Side-chain replacements in a minibinder for an SCO family protein

The target is an SCO family protein from Propionibacteriaceae.

Target sequence: MPDPYTMPNKTLTDTSGRPYNLATSPSKPVTLVFFGYTHCPDVCLTVLSDVTQALSRMNPASRDQIQMVFITTDPARDSPKVVGAYLARFDPTFIGLTGDLATIKSVAERVGVDIEGTKKLPSGGYEVGHSAQVIGFDKRHQGIVIWTPSTPVGDMTHDFELLVARQ

Starting binder sequence: MFEEKSAEELKKIAEELKKQAEEEKERLKKEGKRLNFEQMAYYVNLKFLLSIAERDPEFFKYMMARLLRRIEKSGLPGFKIAQ

The predicted pose of the binder on its target:
Amino acid sequence: MPDPYTMPNKTLTDTSGRPYNLATSPSKPVTLVFFGYTHCPDVCLTVLSDVTQALSRMNPASRDQIQMVFITTDPARDSPKVVGAYLARFDPTFIGLTGDLATIKSVAERVGVDIEGTKKLPSGGYEVGHSAQVIGFDKRHQGIVIWTPSTPVGDMTHDFELLVARQ
Amino acid sequence: MFEEKSAEELKKIAEELKKQAEEEKERLKKEGKRLNFEQMAYYVNLKFLLSIAERDPEFFKYMMARLLRRIEKSGLPGFKIAQ
């Protein structure tokens, strides 16, 4: 039965400049997705750092069952090379995707993320509210849970372990 | 408190909140506005977890109980838990 939060059959460009199909390219049963951009002044760094830390605390075999996918919301500035260098500062295993903005917007909308109307954050940076969420997808590529910047790292680690264990 | 509830009880609460959030979303739309990012994250999380409640009630219970606690603390319009 189709589910409205399933990762769509759409192709973006990874950090090597190669096609990456969101429905068929993931090789691991759990996919974490975060929509952000490399010029994000604050919240993206927090999210990516928290996810990196949460993943590093996992049992290694469980960690291996997860691919972390970053999708830029600012492809005009975020070339494959720019995204690659950015993600390497957190975890070189993170998959970075850029590509056609209209395609990126359609993917975000399909999984319940509103990336239009990005606004400056109250703290003086740019708001990435629609990209401040980490979405967890199960082996059926169904979005089943969201983590926010307020989610403690320990909770994320536990949730990641639980999600893997139930695949 | 949410941790002590059954999957069925949590599902009922989540469905009521989802309905409340949909009403708030519609209200804001008439004013030319949208749910803010946190409201949208809660709304989508409610929908995601409800979609698997039957398939995986234990994962649903754990994740929903914690989501409801965060929603309760938030005090956000359209996300009021009647207890």

All structures and binding outcomes here are computed predictions, and none has been tested by experiment.

Mutant 1. F59L and M63F alter the third helix of the starting binder, the first parent. F59 lies against target I144, L162, L163 and R166, and M63 against V145 and D159. In predicted binding, the pair is a large improvement over the parent. L59 keeps only L162, while F63 reaches target I144, V145, D159, L162 and L163. The ring probably fills this largely hydrophobic patch better from position 63, though neither replacement is tested alone. This mutant becomes the parent.

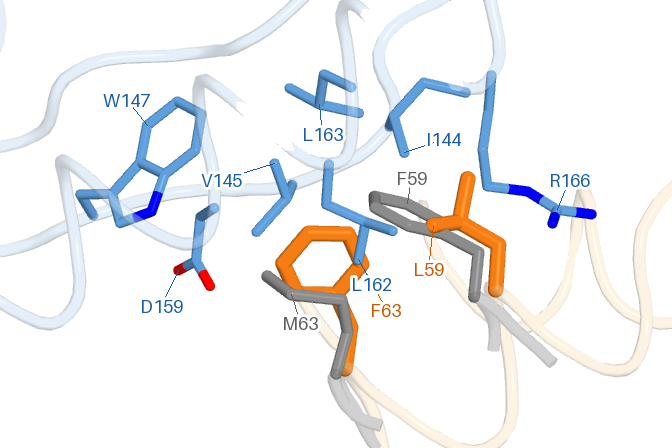
F59L and M63F near target I144, V145, L162 and L163, with old side chains gray, new ones orange and target residues blue. The close-ups each come from a single predicted structure, whose polar contacts are dashed; the text counts only contacts that most of the models share.

Mutant 2. N45I, in the second helix, replaces a hydrogen-bond partner of the target's I146 backbone. Y62H replaces a tyrosine that hydrogen-bonds to target H158 and D159 and rests on L162. The mutant is predicted to engage the target far less strongly than the parent does. I45 touches I146 and T148 without the bond, and the shorter H62 only grazes the tyrosine's partners. Either loss could be responsible. The parent stays.

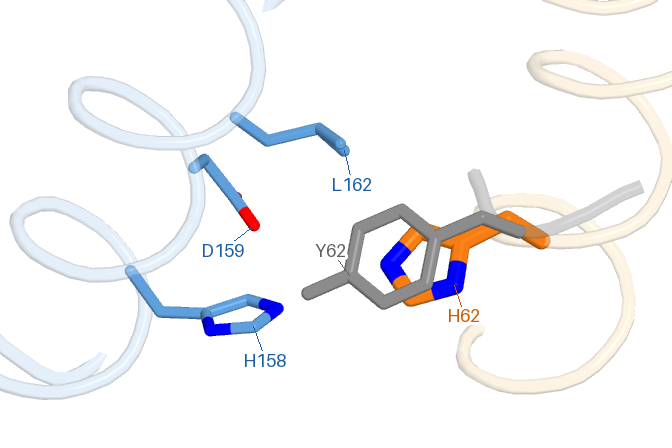
Y62H beside target H158, D159 and L162.

Mutant 3. V44G, L59Y, F63R and R66K come together. V44 touches target G112 and I146, L59 and F63 cover the hydrophobic patch, and R66 forms salt bridges with D155 and D159. Predicted binding goes down steeply, and the parent is kept. No reliable pose emerges. A charge in the patch and a helix-loosening glycine are plausible causes, but cannot be separated.

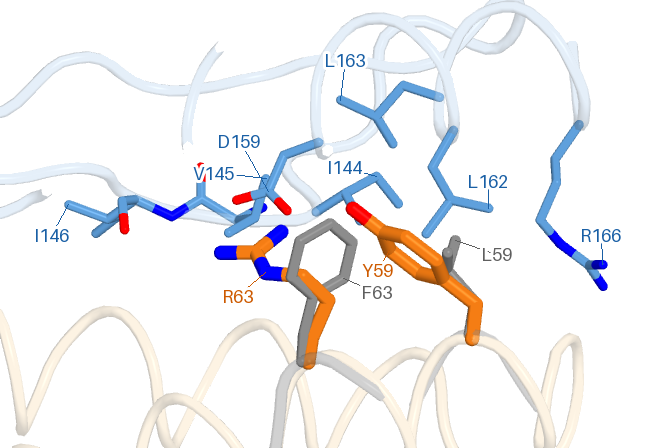
F63R and L59Y, with the mutant laid onto the parent's pose, near target I144, V145, L162 and L163.

Mutant 4. F37K replaces a ring in the second helix that rests on target A132. Here the replacement keeps predicted binding about steady. K37 lies along target H130 and S131 instead, suggesting that this site needs no aromatic group. It is not carried forward.

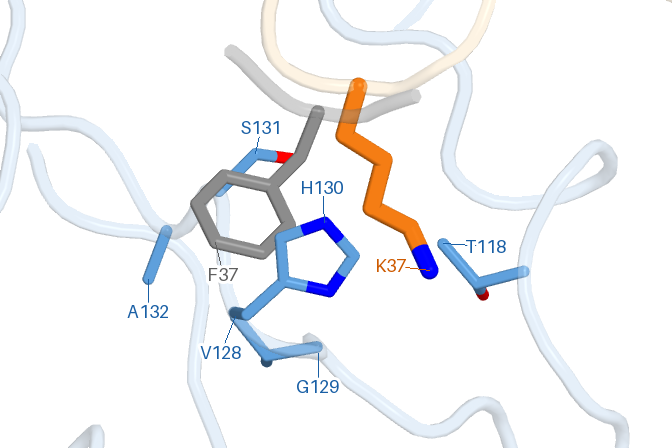
F37K near target H130, S131 and A132.

Mutant 5. N45V, on its own, replaces the asparagine bonded to the target's I146 backbone. Toward the target, this mutant is predicted to be a weaker binder than the parent. V45 still touches I146, but its side chain cannot hydrogen-bond, and binder V44 and K47 lose contacts too. The asparagine probably helps hold the helix against the target strand, and it is retained.

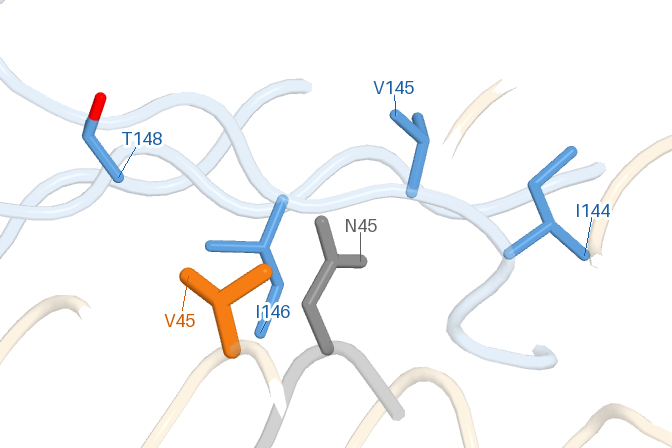
N45V beside target I144, V145, I146 and T148.

Mutant 6. F48V shrinks a second-helix residue that spreads over target Y5, V111, I135 and G143 through I146. The mutant's predicted affinity is similar to the parent's. V48 keeps only Y5 and I144, so the ring's broad footprint seems to matter less than its size suggests. The parent is unchanged.

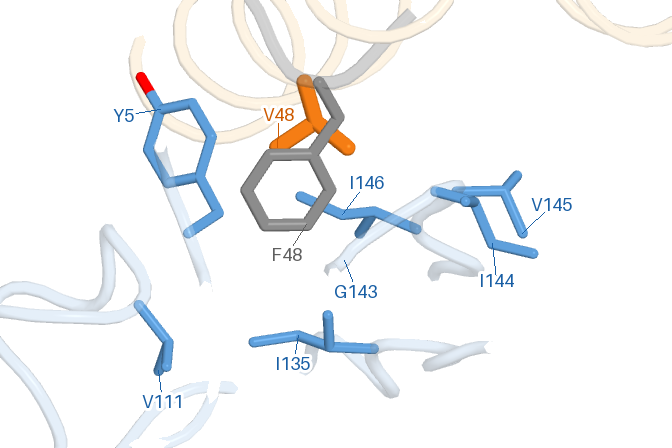
F48V among target Y5, V111, I135 and G143 through I146.

Mutant 7. A41F and L49F enlarge second-helix residues at the fringe of contact, A41 near target Q133, I146 and T148, and L49 near I144. In predicted binding, this is a step backward from the parent. F41 meets I146 and T148, and F49 meets I144 and V145. These added contacts do not explain the decline, though the rings may crowd the interface. Both are dropped.

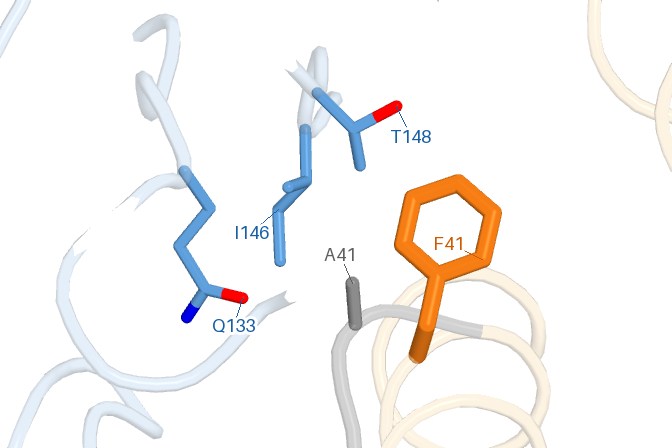
A41F near target Q133, I146 and T148.

Mutant 8. D56E lengthens the acidic residue in the loop between the second and third helices, which pairs with target R166. The mutant is expected to engage the target about as strongly as the parent does. E56 makes the same salt bridge, so either length apparently serves. D56 stays.

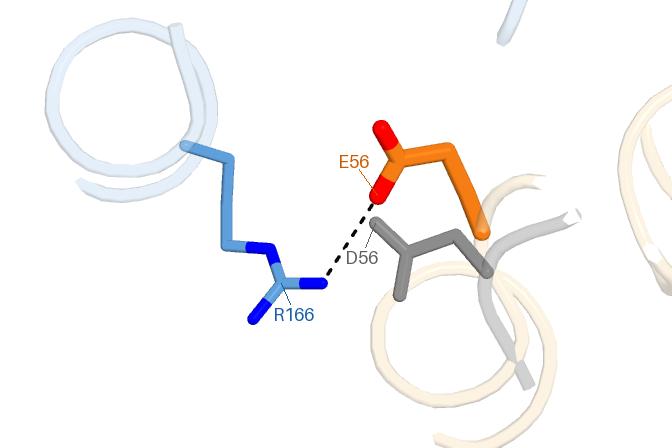
D56E beside target R166.

Mutant 9. A41S adds a hydroxyl to the alanine that skims target Q133, I146 and T148. With this replacement, predicted binding goes up. S41 hydrogen-bonds to Q133, and binder F37 also gains contact with that glutamine. A small polar group probably suits this partly polar spot because it adds a bond with little bulk. This mutant becomes the parent.

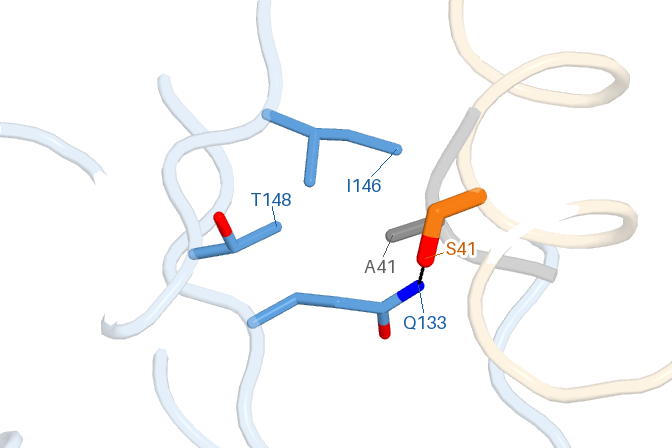
A41S near target Q133, I146 and T148.

Mutant 10. F37Y, L59F, R66E and R70N are combined. F37 touches target A132 and Q133, L59 touches L162, R66 pairs with D155 and D159, and R70 brushes T151. Here the set lowers predicted binding greatly. Y37 meets target V43, H130 and A132, F59 meets I144, L163 and R166, and N70 makes little contact. E66 places a negative charge beside both aspartates, the likeliest cause, although it is not isolated. The parent stands.

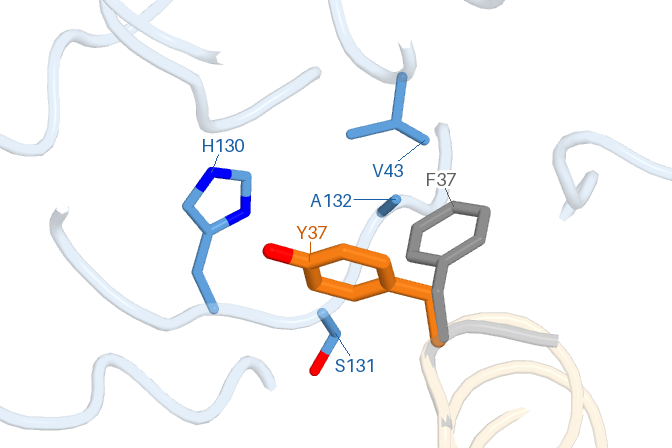
F37Y, with the parent laid onto the mutant's pose, near target V43, H130, S131 and A132.

Mutant 11. R34Q and R55Q neutralize arginines paired with target D114 and D138, respectively, while L59I and F63L reshape the side chains on the patch around L162 and L163. Built from the parent, this mutant is predicted to be much the weaker binder, and is discarded. Its placement on the target is uncertain. Lost charge pairing and poorer filling of the patch could each contribute.

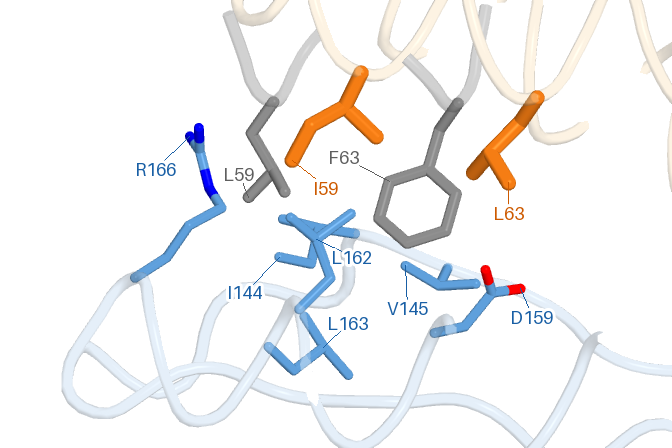
F63L and L59I near target I144, V145, L162 and L163.

Mutant 12. V44P, F48M, I52L and K61R come as a set. V44 touches target G112 and I146, F48 covers Y5, I135 and G143 through I146, I52 touches I144, and K61 has no lasting partner. Predicted affinity is higher than the parent's. P44 meets Q133, M48 keeps most of the ring's contacts, L52 stays on I144, and R61 remains free. Binder L49, S51 and E54 gain target V145, Y5 and M1, respectively, while F37 and K47 lose contacts. The second helix may sit better, but no single replacement can be credited. This mutant becomes the parent.

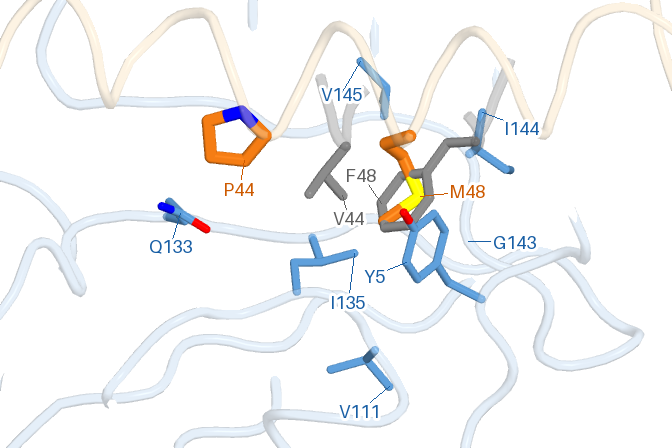
F48M and V44P near target Y5, Q133, I135 and G143 through V145.

Mutant 13. Y62R and F63R replace neighboring rings, Y62 bonded to target H158 and D159, and F63 resting on I144, V145, D159 and L163. In predicted binding, this is a long step backward, and the parent remains. The model finds no dependable arrangement of the complex. Despite the nearby target aspartates, arginines probably cannot stand in for rings on this largely nonpolar surface.

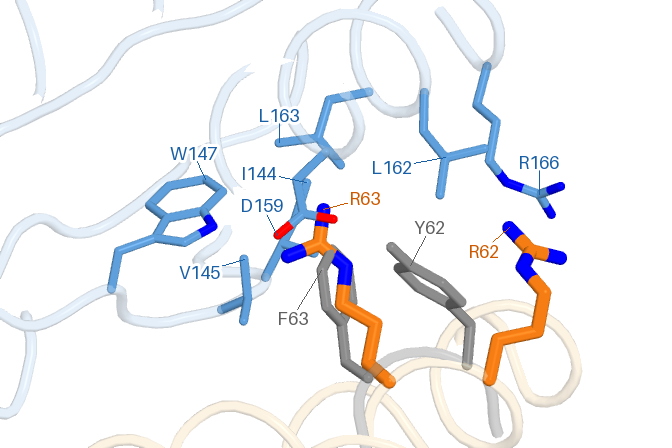
F63R and Y62R, with the mutant laid onto the parent's pose, near target I144, V145, D159 and L162.

Mutant 14. F63A alone trims the ring on target I144, V145, D159 and L163 to a methyl group. The mutant is predicted to engage the target far less strongly than the parent does. A63 makes no sustained contact, and binder M48 and L49 also lose target V145. The ring thus appears to be an anchor that helps seat the second helix as well. F63 is retained.

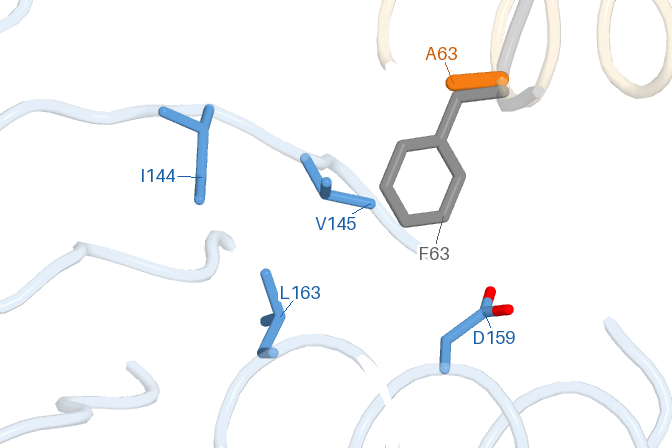
F63A near target I144, V145, D159 and L163.

Mutant 15. S41F, P44V, K47I and S51R all fall in the second helix. S41 touches target T148, P44 touches Q133, K47 grazes Y5, and S51 rests on Y5. Predicted binding goes down. F41, V44 and I47 all gain contacts, and R51 hydrogen-bonds to the backbone of target P4, Y5 and G143. However, binder N45 loses its bond to target I146, and M48 and L49 lose V145. The added bulk may displace the helix from the strand. None is carried forward.

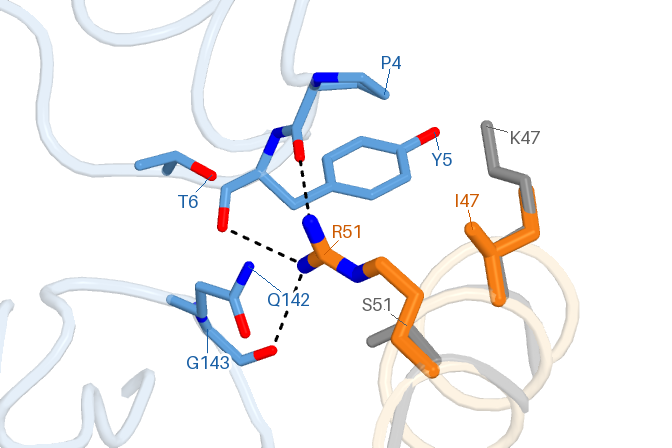
S51R and K47I, with the parent laid onto the mutant's pose, near target P4, Y5 and G143.

Mutant 16. K47D reverses the charge of a residue in marginal contact with target Y5. Here the replacement leaves predicted binding roughly steady. D47 hydrogen-bonds to Y5, but binder L49, S51 and E54 lose their contacts, so gains and losses may cancel. The parent is kept.

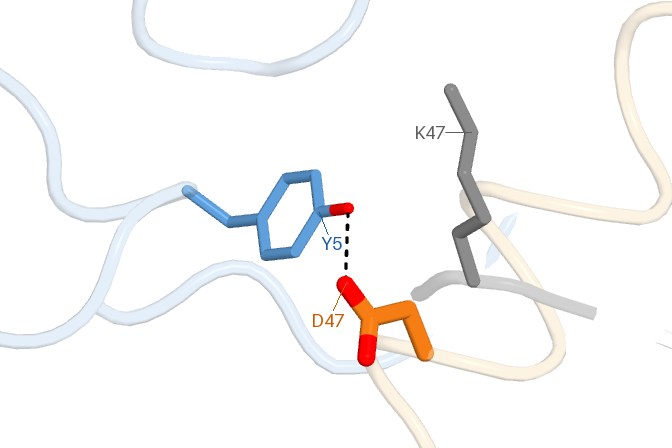
K47D beside target Y5.

Mutant 17. F63K puts a flexible, charged chain in place of the ring on target I144, V145, D159 and L163. This mutant is predicted to be a far weaker binder than the parent, which stays. No trustworthy pose is found. Even with D159 nearby, lysine probably fills the patch poorly and is costly to bury.

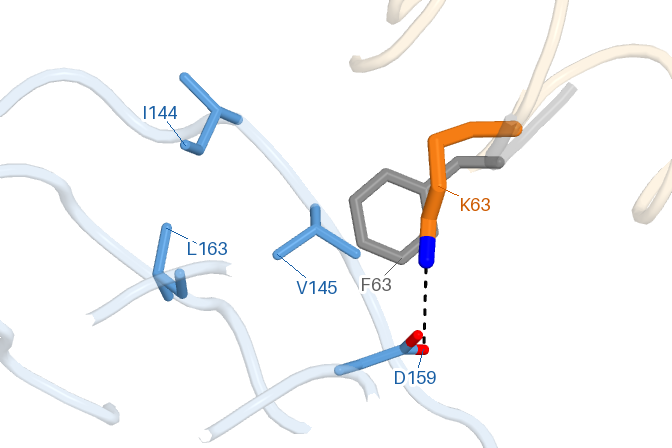
F63K near target I144, V145, D159 and L163.

The best design overall is mutant 12, predicted to bind far better than the start, with a confidently modelled interface. It carries A41S, V44P, F48M, I52L, F59L, K61R and M63F.

Final binder sequence: MFEEKSAEELKKIAEELKKQAEEEKERLKKEGKRLNFEQMSYYPNLKMLLSLAERDPELFRYFMARLLRRIEKSGLPGFKIAQ

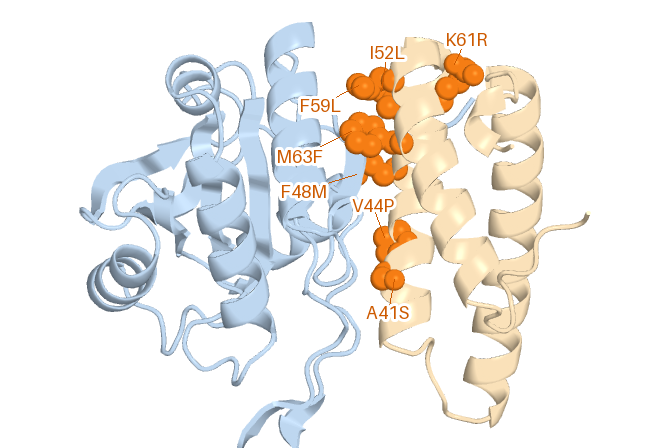
The final complex, with the target pale blue, the binder pale orange and side chains that differ from the start as orange spheres.

The predictions favor, above all, a large hydrophobic side chain at binder position 63, between target strand residues I144 and V145 and the helix bearing L163. Phenylalanine serves, with leucine beside it at 59, whereas alanine or lysine alone is heavily penalized. Polar partners surround this anchor: binder Y62 bonds to target H158 and D159, R66 pairs with D155 and D159, R70 with D155, and R55 with D138. Their individual worth is untested, but the results argue for keeping them and avoiding an acid at 66. At 56, either aspartate or glutamate suits target R166.

Along the second helix, the predictions favor asparagine at 45 to bond with the target's I146 backbone, and a small polar residue at 41, although the serine's bond to Q133 gives way to contact with T148 in the final model. Proline at 44, methionine at 48 and leucine at 52 are supported only as a set, while positions 37, 47 and 48 each tolerate a quite different side chain. What the predictions disfavor is a small or charged residue at 63, a nonpolar one at 45, and combinations that add bulk at 41 and nearby, even when they make new contacts.